# A nanobody on the strand and helix face of plant SUMO

The surface this nanobody covers is an exposed β-strand, the helix beside it and some neighboring loops of a plant small ubiquitin-related modifier (SUMO). Hydrophobic side chains lie between strand and helix, with lysines and arginines around them.

Target sequence: MSGVDQGDTKPTDPAGGGHISLKVKGQDGNEVIFRIKRSTQLKKLMNAYCERQSVDFNSIAFLFDGRRLRGEQTPDELEMEEGDEIDAMLHQTGGTFT

Starting nanobody: QVQLVESGGGLVQAGASLRLSCAASGSTSYIYAIYRGWYRQAPGKQRELVAAIYGLDGDTNYADSVKGRFTISRDRAKNMVYLQMNSLKPEDTAVYYCNFRVIFRGRAYESWGQGTQVTVSS

The structures are predictions, and every binding outcome is computed from them rather than measured. Numbering is sequential along each chain, with no antibody scheme. Substitutions are always in the nanobody, and each mutant is built on and compared with the reference, the best design up to that point.

## The groove between strand and helix

S29R/L56R is strongly disfavored by the calculation and has no reliable docked structure. In the reference, CDR1's S29 makes a backbone hydrogen bond with target I33, while CDR2's L56 lies against target F34, I36, K44 and L45. An arginine at 56 would bring charge into a largely hydrophobic groove beside a lysine. That is a plausible cause, although the substitutions are not separated.

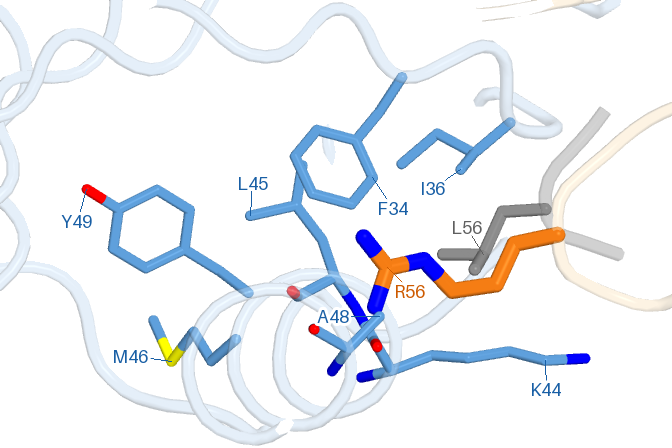
L56R laid onto the reference pose near target F34, I36, K44 and L45, with the old side chain gray, the new one orange and target residues blue. Throughout, dashed lines are the polar contacts of just the one model drawn; only those that persist from model to model count as bonds in the text.

Y32Q/A33I/R101H/R107D is expected to reduce affinity sharply, and its placement is uncertain. Nanobody Y32 spans target V32, F34, A48 and R52, with nanobody A33 close against the strand. Glutamine would give up the broad aromatic face, and isoleucine might crowd the strand. The two CDR3 arginines had little or no contact to lose.

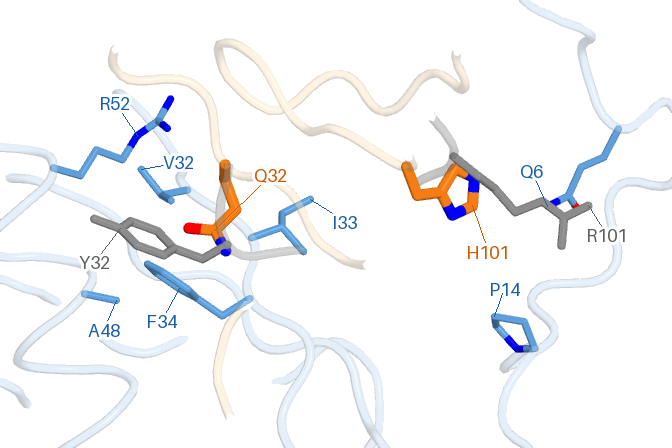
Y32Q and R101H, with target P14, V32, F34, A48 and R52.

With T28D/S29T/Y54K/L56G, predicted binding is far weaker, again without a trustworthy pose. Nanobody T28 had hydrogen-bonded to target R52, S29 to the strand backbone, and Y54 to the backbone of target P14. Glycine at 56 would empty the groove, and lysine at 54 would approach target R35, so either could contribute.

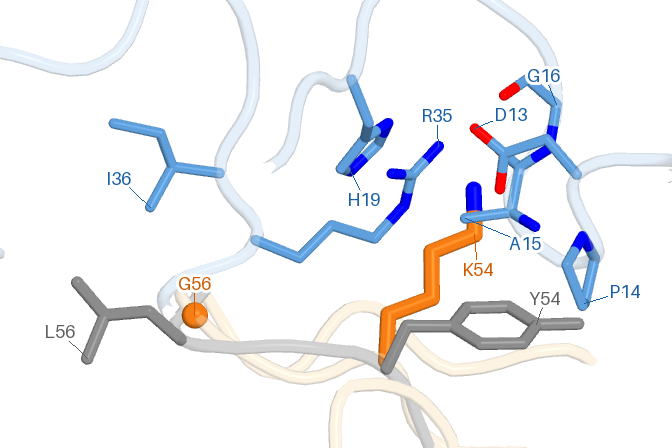
L56G and Y54K laid onto the reference pose, near target P14, H19, R35 and I36.

## CDR2 and its surroundings

Y54E gives a predicted gain and becomes the reference. The tyrosine rested on target P14 and A15, whereas the glutamate lies against target H19 and forms a salt bridge with target R35. Nanobody L49 now reaches target P14, and D59 packs on H19. CDR1 loses hydrogen bonds to target R52 and I33, so the new charge pairing appears to be worth more than the contacts given up.

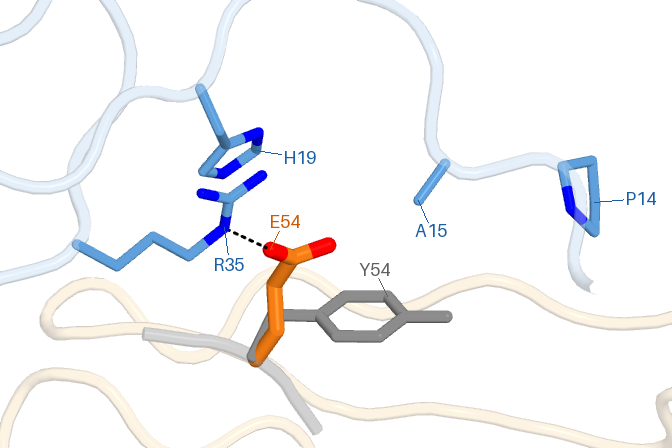
Y54E, with target P14, A15, H19 and R35.

For L56Q/F104L the calculation gives a large loss and no dependable complex. Both substitutions alter hydrophobic contacts: nanobody L56 in the groove, and CDR3's F104 on target S21, K23, I33 and G83. Glutamine is close to leucine in size but polar, and leucine lacks phenylalanine's flat ring. The loss could come from either site or both.

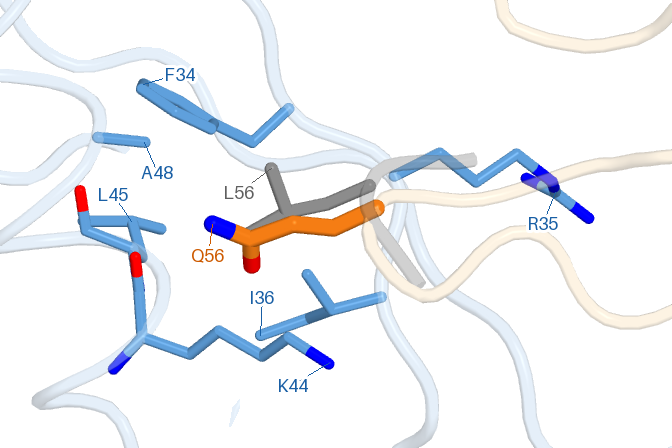
L56Q laid onto the reference pose, among target F34, I36, K44, L45 and A48.

Y32R/Y35K/L56W/G106N is heavily disfavored, and the mutant cannot be placed with confidence. Nanobody Y35 lay on target D13, and G106 only grazed the target. The likelier trouble is in the groove, where arginine at 32 would face target R52 and tryptophan at 56 might be too large for the leucine's space.

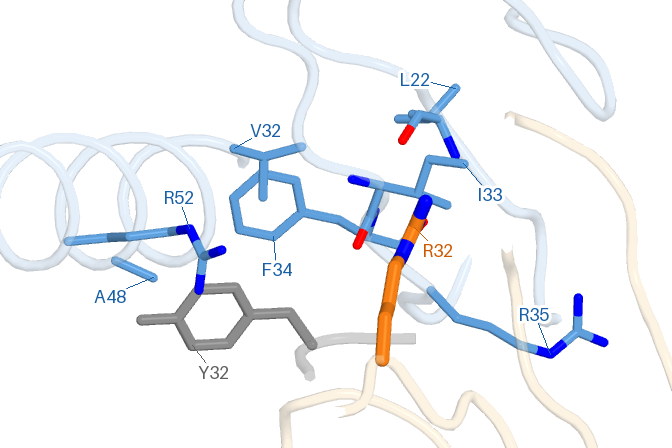
Y32R laid onto the reference pose, beside target V32, F34, A48 and R52.

Predicted binding is stronger with D57E/Y109D, and both substitutions are carried forward. Nanobody D57 made a hydrogen bond to target T40 and a salt bridge to K44. In a shifted pose, E57 gives up that bridge but keeps T40, hydrogen-bonds to H19 and the K37 backbone, and packs along I36, K37 and T40. Nanobody I103 also meets target R35, while L49 leaves P14. Glutamate's extra reach may explain the gain, though position 109, with no stable contact before or after, could act indirectly.

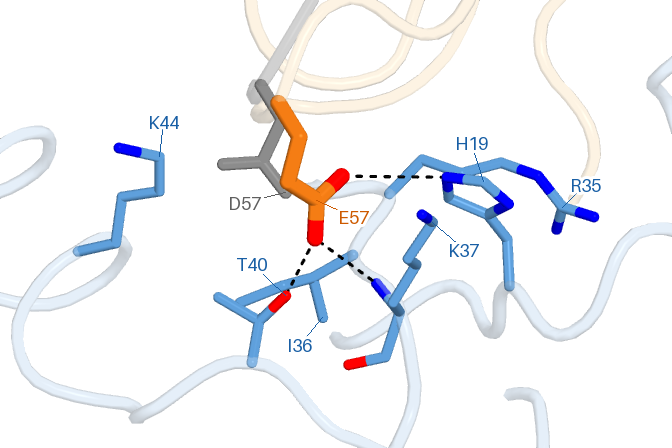
D57E, with target H19, I36, K37, T40 and K44.

## CDR3 and the edges of the interface

A33G/R105K is expected to enhance affinity, and it becomes the reference. Nanobody A33 packed on target F34, whereas the glycine only brushes target R35. In CDR3, K105 retains the backbone hydrogen bond to target E82 and the packing on G83, but loses arginine's salt bridge to E85 and its hydrogen bond to G83. The pose moves, and nanobody T28 lets go of target R52. These losses do not explain a gain; perhaps glycine lets CDR1 settle more easily.

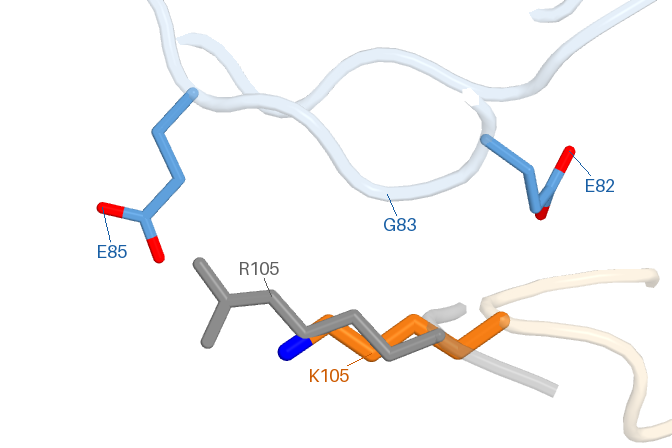
R105K, with target E82, G83 and E85.

N61D leaves predicted binding about the same, so the reference keeps its asparagine. Both side chains rest on target P14. They are nearly identical in shape, and proline offers no charge for the aspartate to pair with.

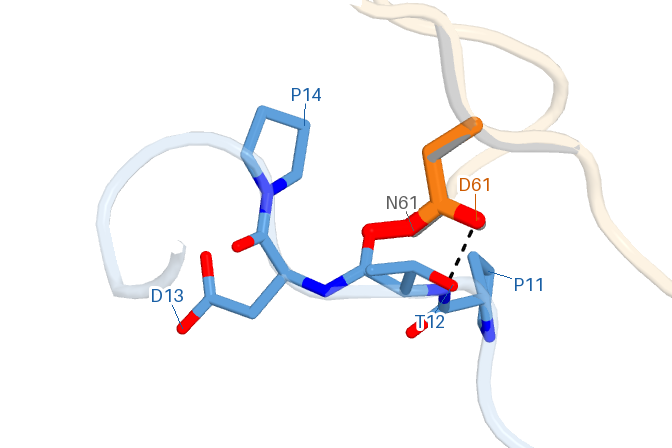
N61D near target P11, D13 and P14, with the reference laid onto the mutant's pose.

I34D/V102A brings a predicted loss. Neither nanobody position has a lasting contact with the target in either design, yet the pose shifts and S29 loses a backbone hydrogen bond to target R52. The effect is presumably indirect, perhaps through the way these residues support CDR1 and CDR3.

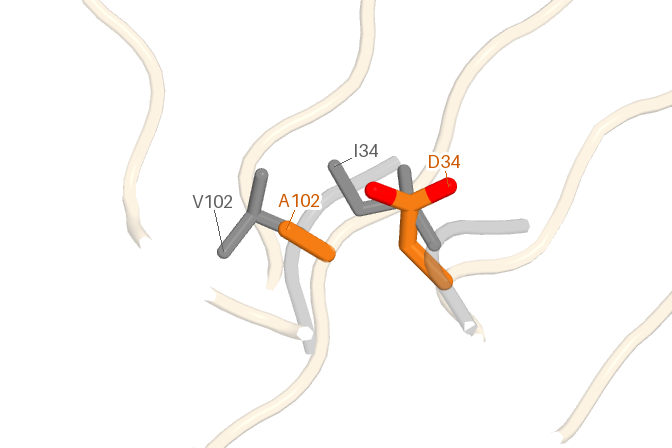
I34D and V102A, with no target residue close enough to draw.

The calculation strongly disfavors V102A/G106R. Nanobody G106 only skimmed target E82, and neither new side chain finds a steady partner in the altered pose. The contacts do not account for so large a loss. V102A is shared with the previous mutant, which raises the possibility that valine helps hold CDR3 in shape.

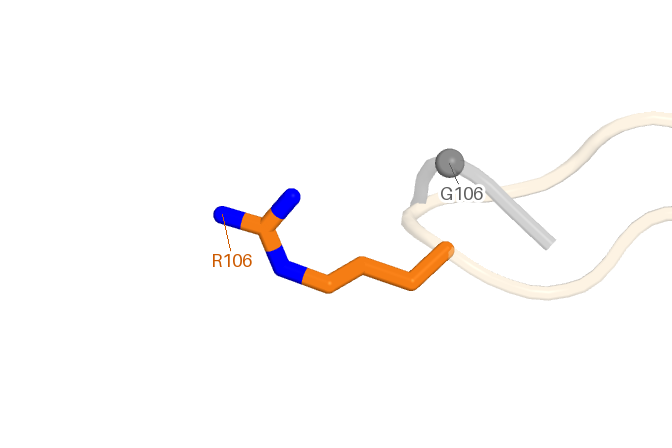
G106R, with no target residue close enough to draw.

G33Y/R101Y makes predicted binding much weaker. Both tyrosines find partners, the one at 33 on target F34 and the one at 101 on target K10, where the old residues made only glancing contact. But the nanobody shifts: its S29 loses the bond to target R52, L56 comes off F34, and E57 comes off K44. Added bulk seems to displace more useful contacts, though which tyrosine does so is unresolved.

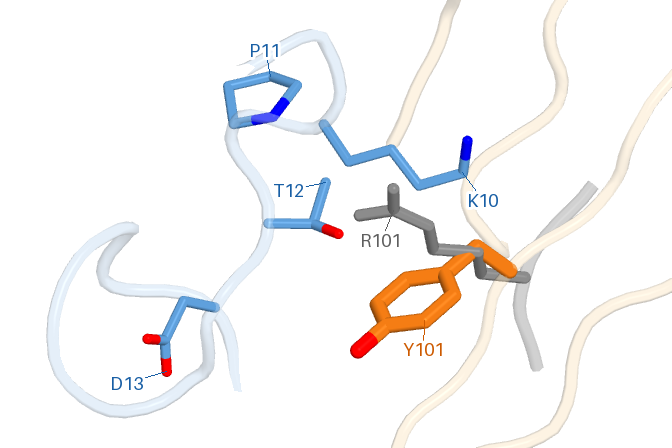
R101Y, with target K10, P11, T12 and D13.

S29R/R101S/I103V/K105A is expected to reduce affinity. Nanobody positions 29, 103 and 105 keep their backbone hydrogen bonds to target R52, S21 and E82, respectively, and S101, Y35 and N99 now contact target K10. However, A105 no longer packs on target G83, and R29 puts a positive charge near R52. Either could matter. That this mutant docks with S29R supports suspicion of L56R in the first mutant, although the backgrounds differ.

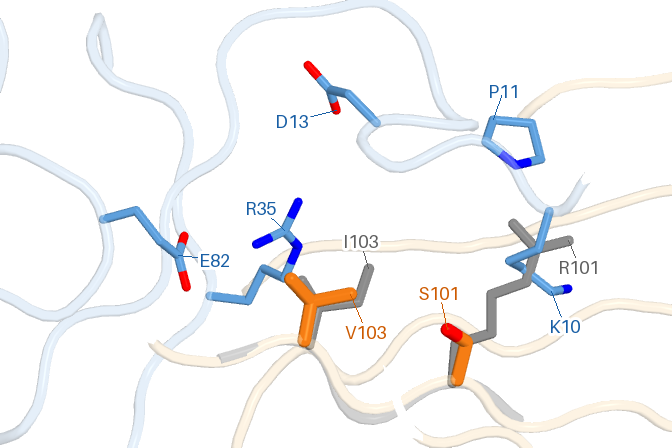
I103V and R101S, with target K10, P11, D13, R35 and E82.

## The basic rim and the CDR3 tip

S29D/I34D/G106R/R107V is favored by the calculation, and all four substitutions enter the reference. Nanobody D29 keeps the backbone hydrogen bond to target R52 and adds a salt bridge to it. The pose adjusts, and nanobody D59 gains a hydrogen bond to target H19. The other substituted positions have no persistent contact in this mutant, so the salt bridge is the most direct explanation, though it is not isolated. I34D and G106R are evidently tolerated here, which points further toward V102A in the earlier losses.

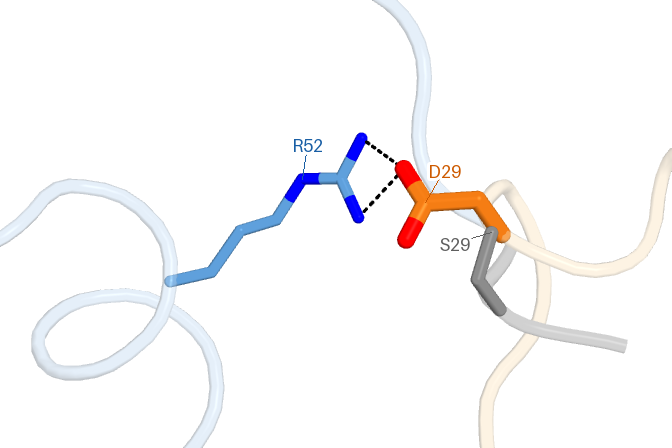
S29D, with target R52.

With I31M/E57Q there is a large predicted loss. Nanobody I31 packed on target I33, but methionine leaves it and only grazes target R52. Q57 keeps contact with target T40 and K44 while losing I36 and K37, and as the pose moves, nanobody D59 loses its salt bridge to K37. Removing an acid from this basic patch and a branched side chain from the strand could both contribute.

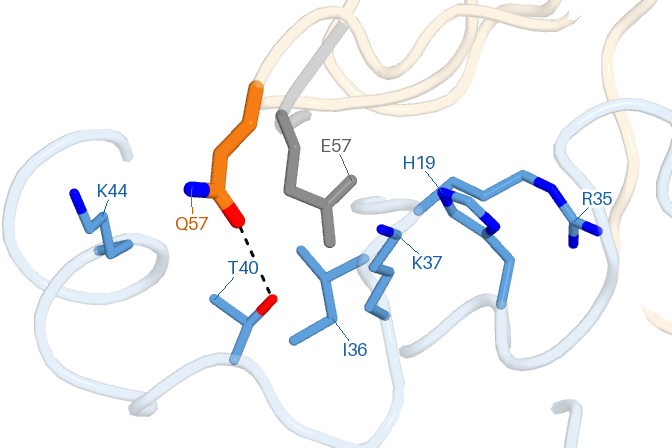
E57Q, with target H19, I36, K37, T40 and K44.

V107L makes no appreciable difference to predicted affinity, and valine stays. The pose shifts, but neither side chain settles against the target, so the extra carbon has little to act on.

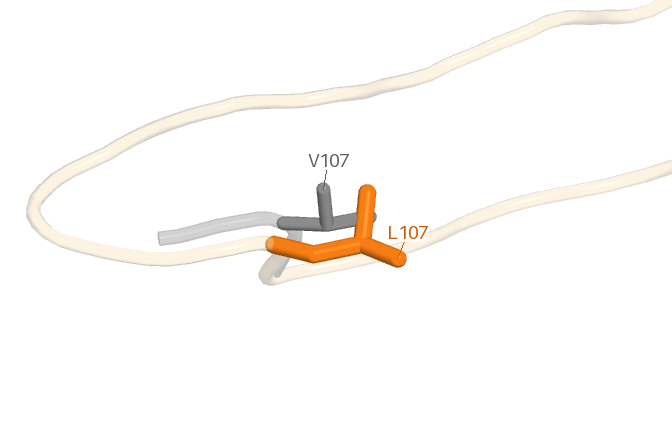
V107L, with the reference laid onto the mutant's pose and no target residue close enough to draw.

## The interface as a whole

The best design carries S29D/A33G/I34D/Y54E/D57E/R105K/G106R/R107V/Y109D. Its modelled interface is confident, and its predicted binding is far stronger than that of the starting nanobody.

Final nanobody: QVQLVESGGGLVQAGASLRLSCAASGSTDYIYGDYRGWYRQAPGKQRELVAAIEGLEGDTNYADSVKGRFTISRDRAKNMVYLQMNSLKPEDTAVYYCNFRVIFKRVADESWGQGTQVTVSS

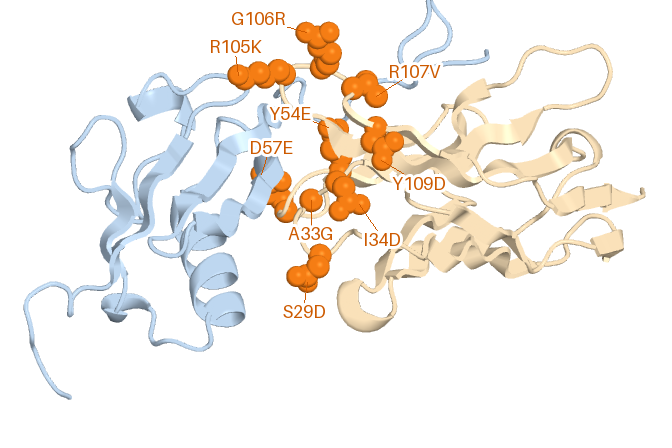
The final complex, with the target pale blue, the nanobody pale orange and side chains that differ from the start as orange spheres.

The predictions favor a hydrophobic center held against the target strand. Nanobody Y30 and Y32 pair through their backbones with target I33, and Y32 and L56 with target R35. The side chains that suit this center are an aromatic at 32 over target V32 and F34, a leucine at 56 in the groove, and I31 and F104 against target I33. Every mutant that replaces 32, 56 or 104 loses a reliable pose, though each carries other substitutions too.

Around that center, the calculation favors acids facing the basic rim: nanobody D29 at target R52, E54 at R35, E57 between K37 and K44, and D59 at K37 and H19. Glutamate at 54 has the clearest support, being the only gain from a single substitution. CDR3 anchors the other side through backbone bonds from 103 and 105 to target S21 and E82, and a salt bridge to target E85 appears dispensable.

On these predictions, it is best to avoid polar or oversized residues in the groove, positive charge facing the rim, loss of the acid at 57, and bulk at nanobody position 33. Valine at 102 also seems worth keeping, even though it makes no steady contact with the target.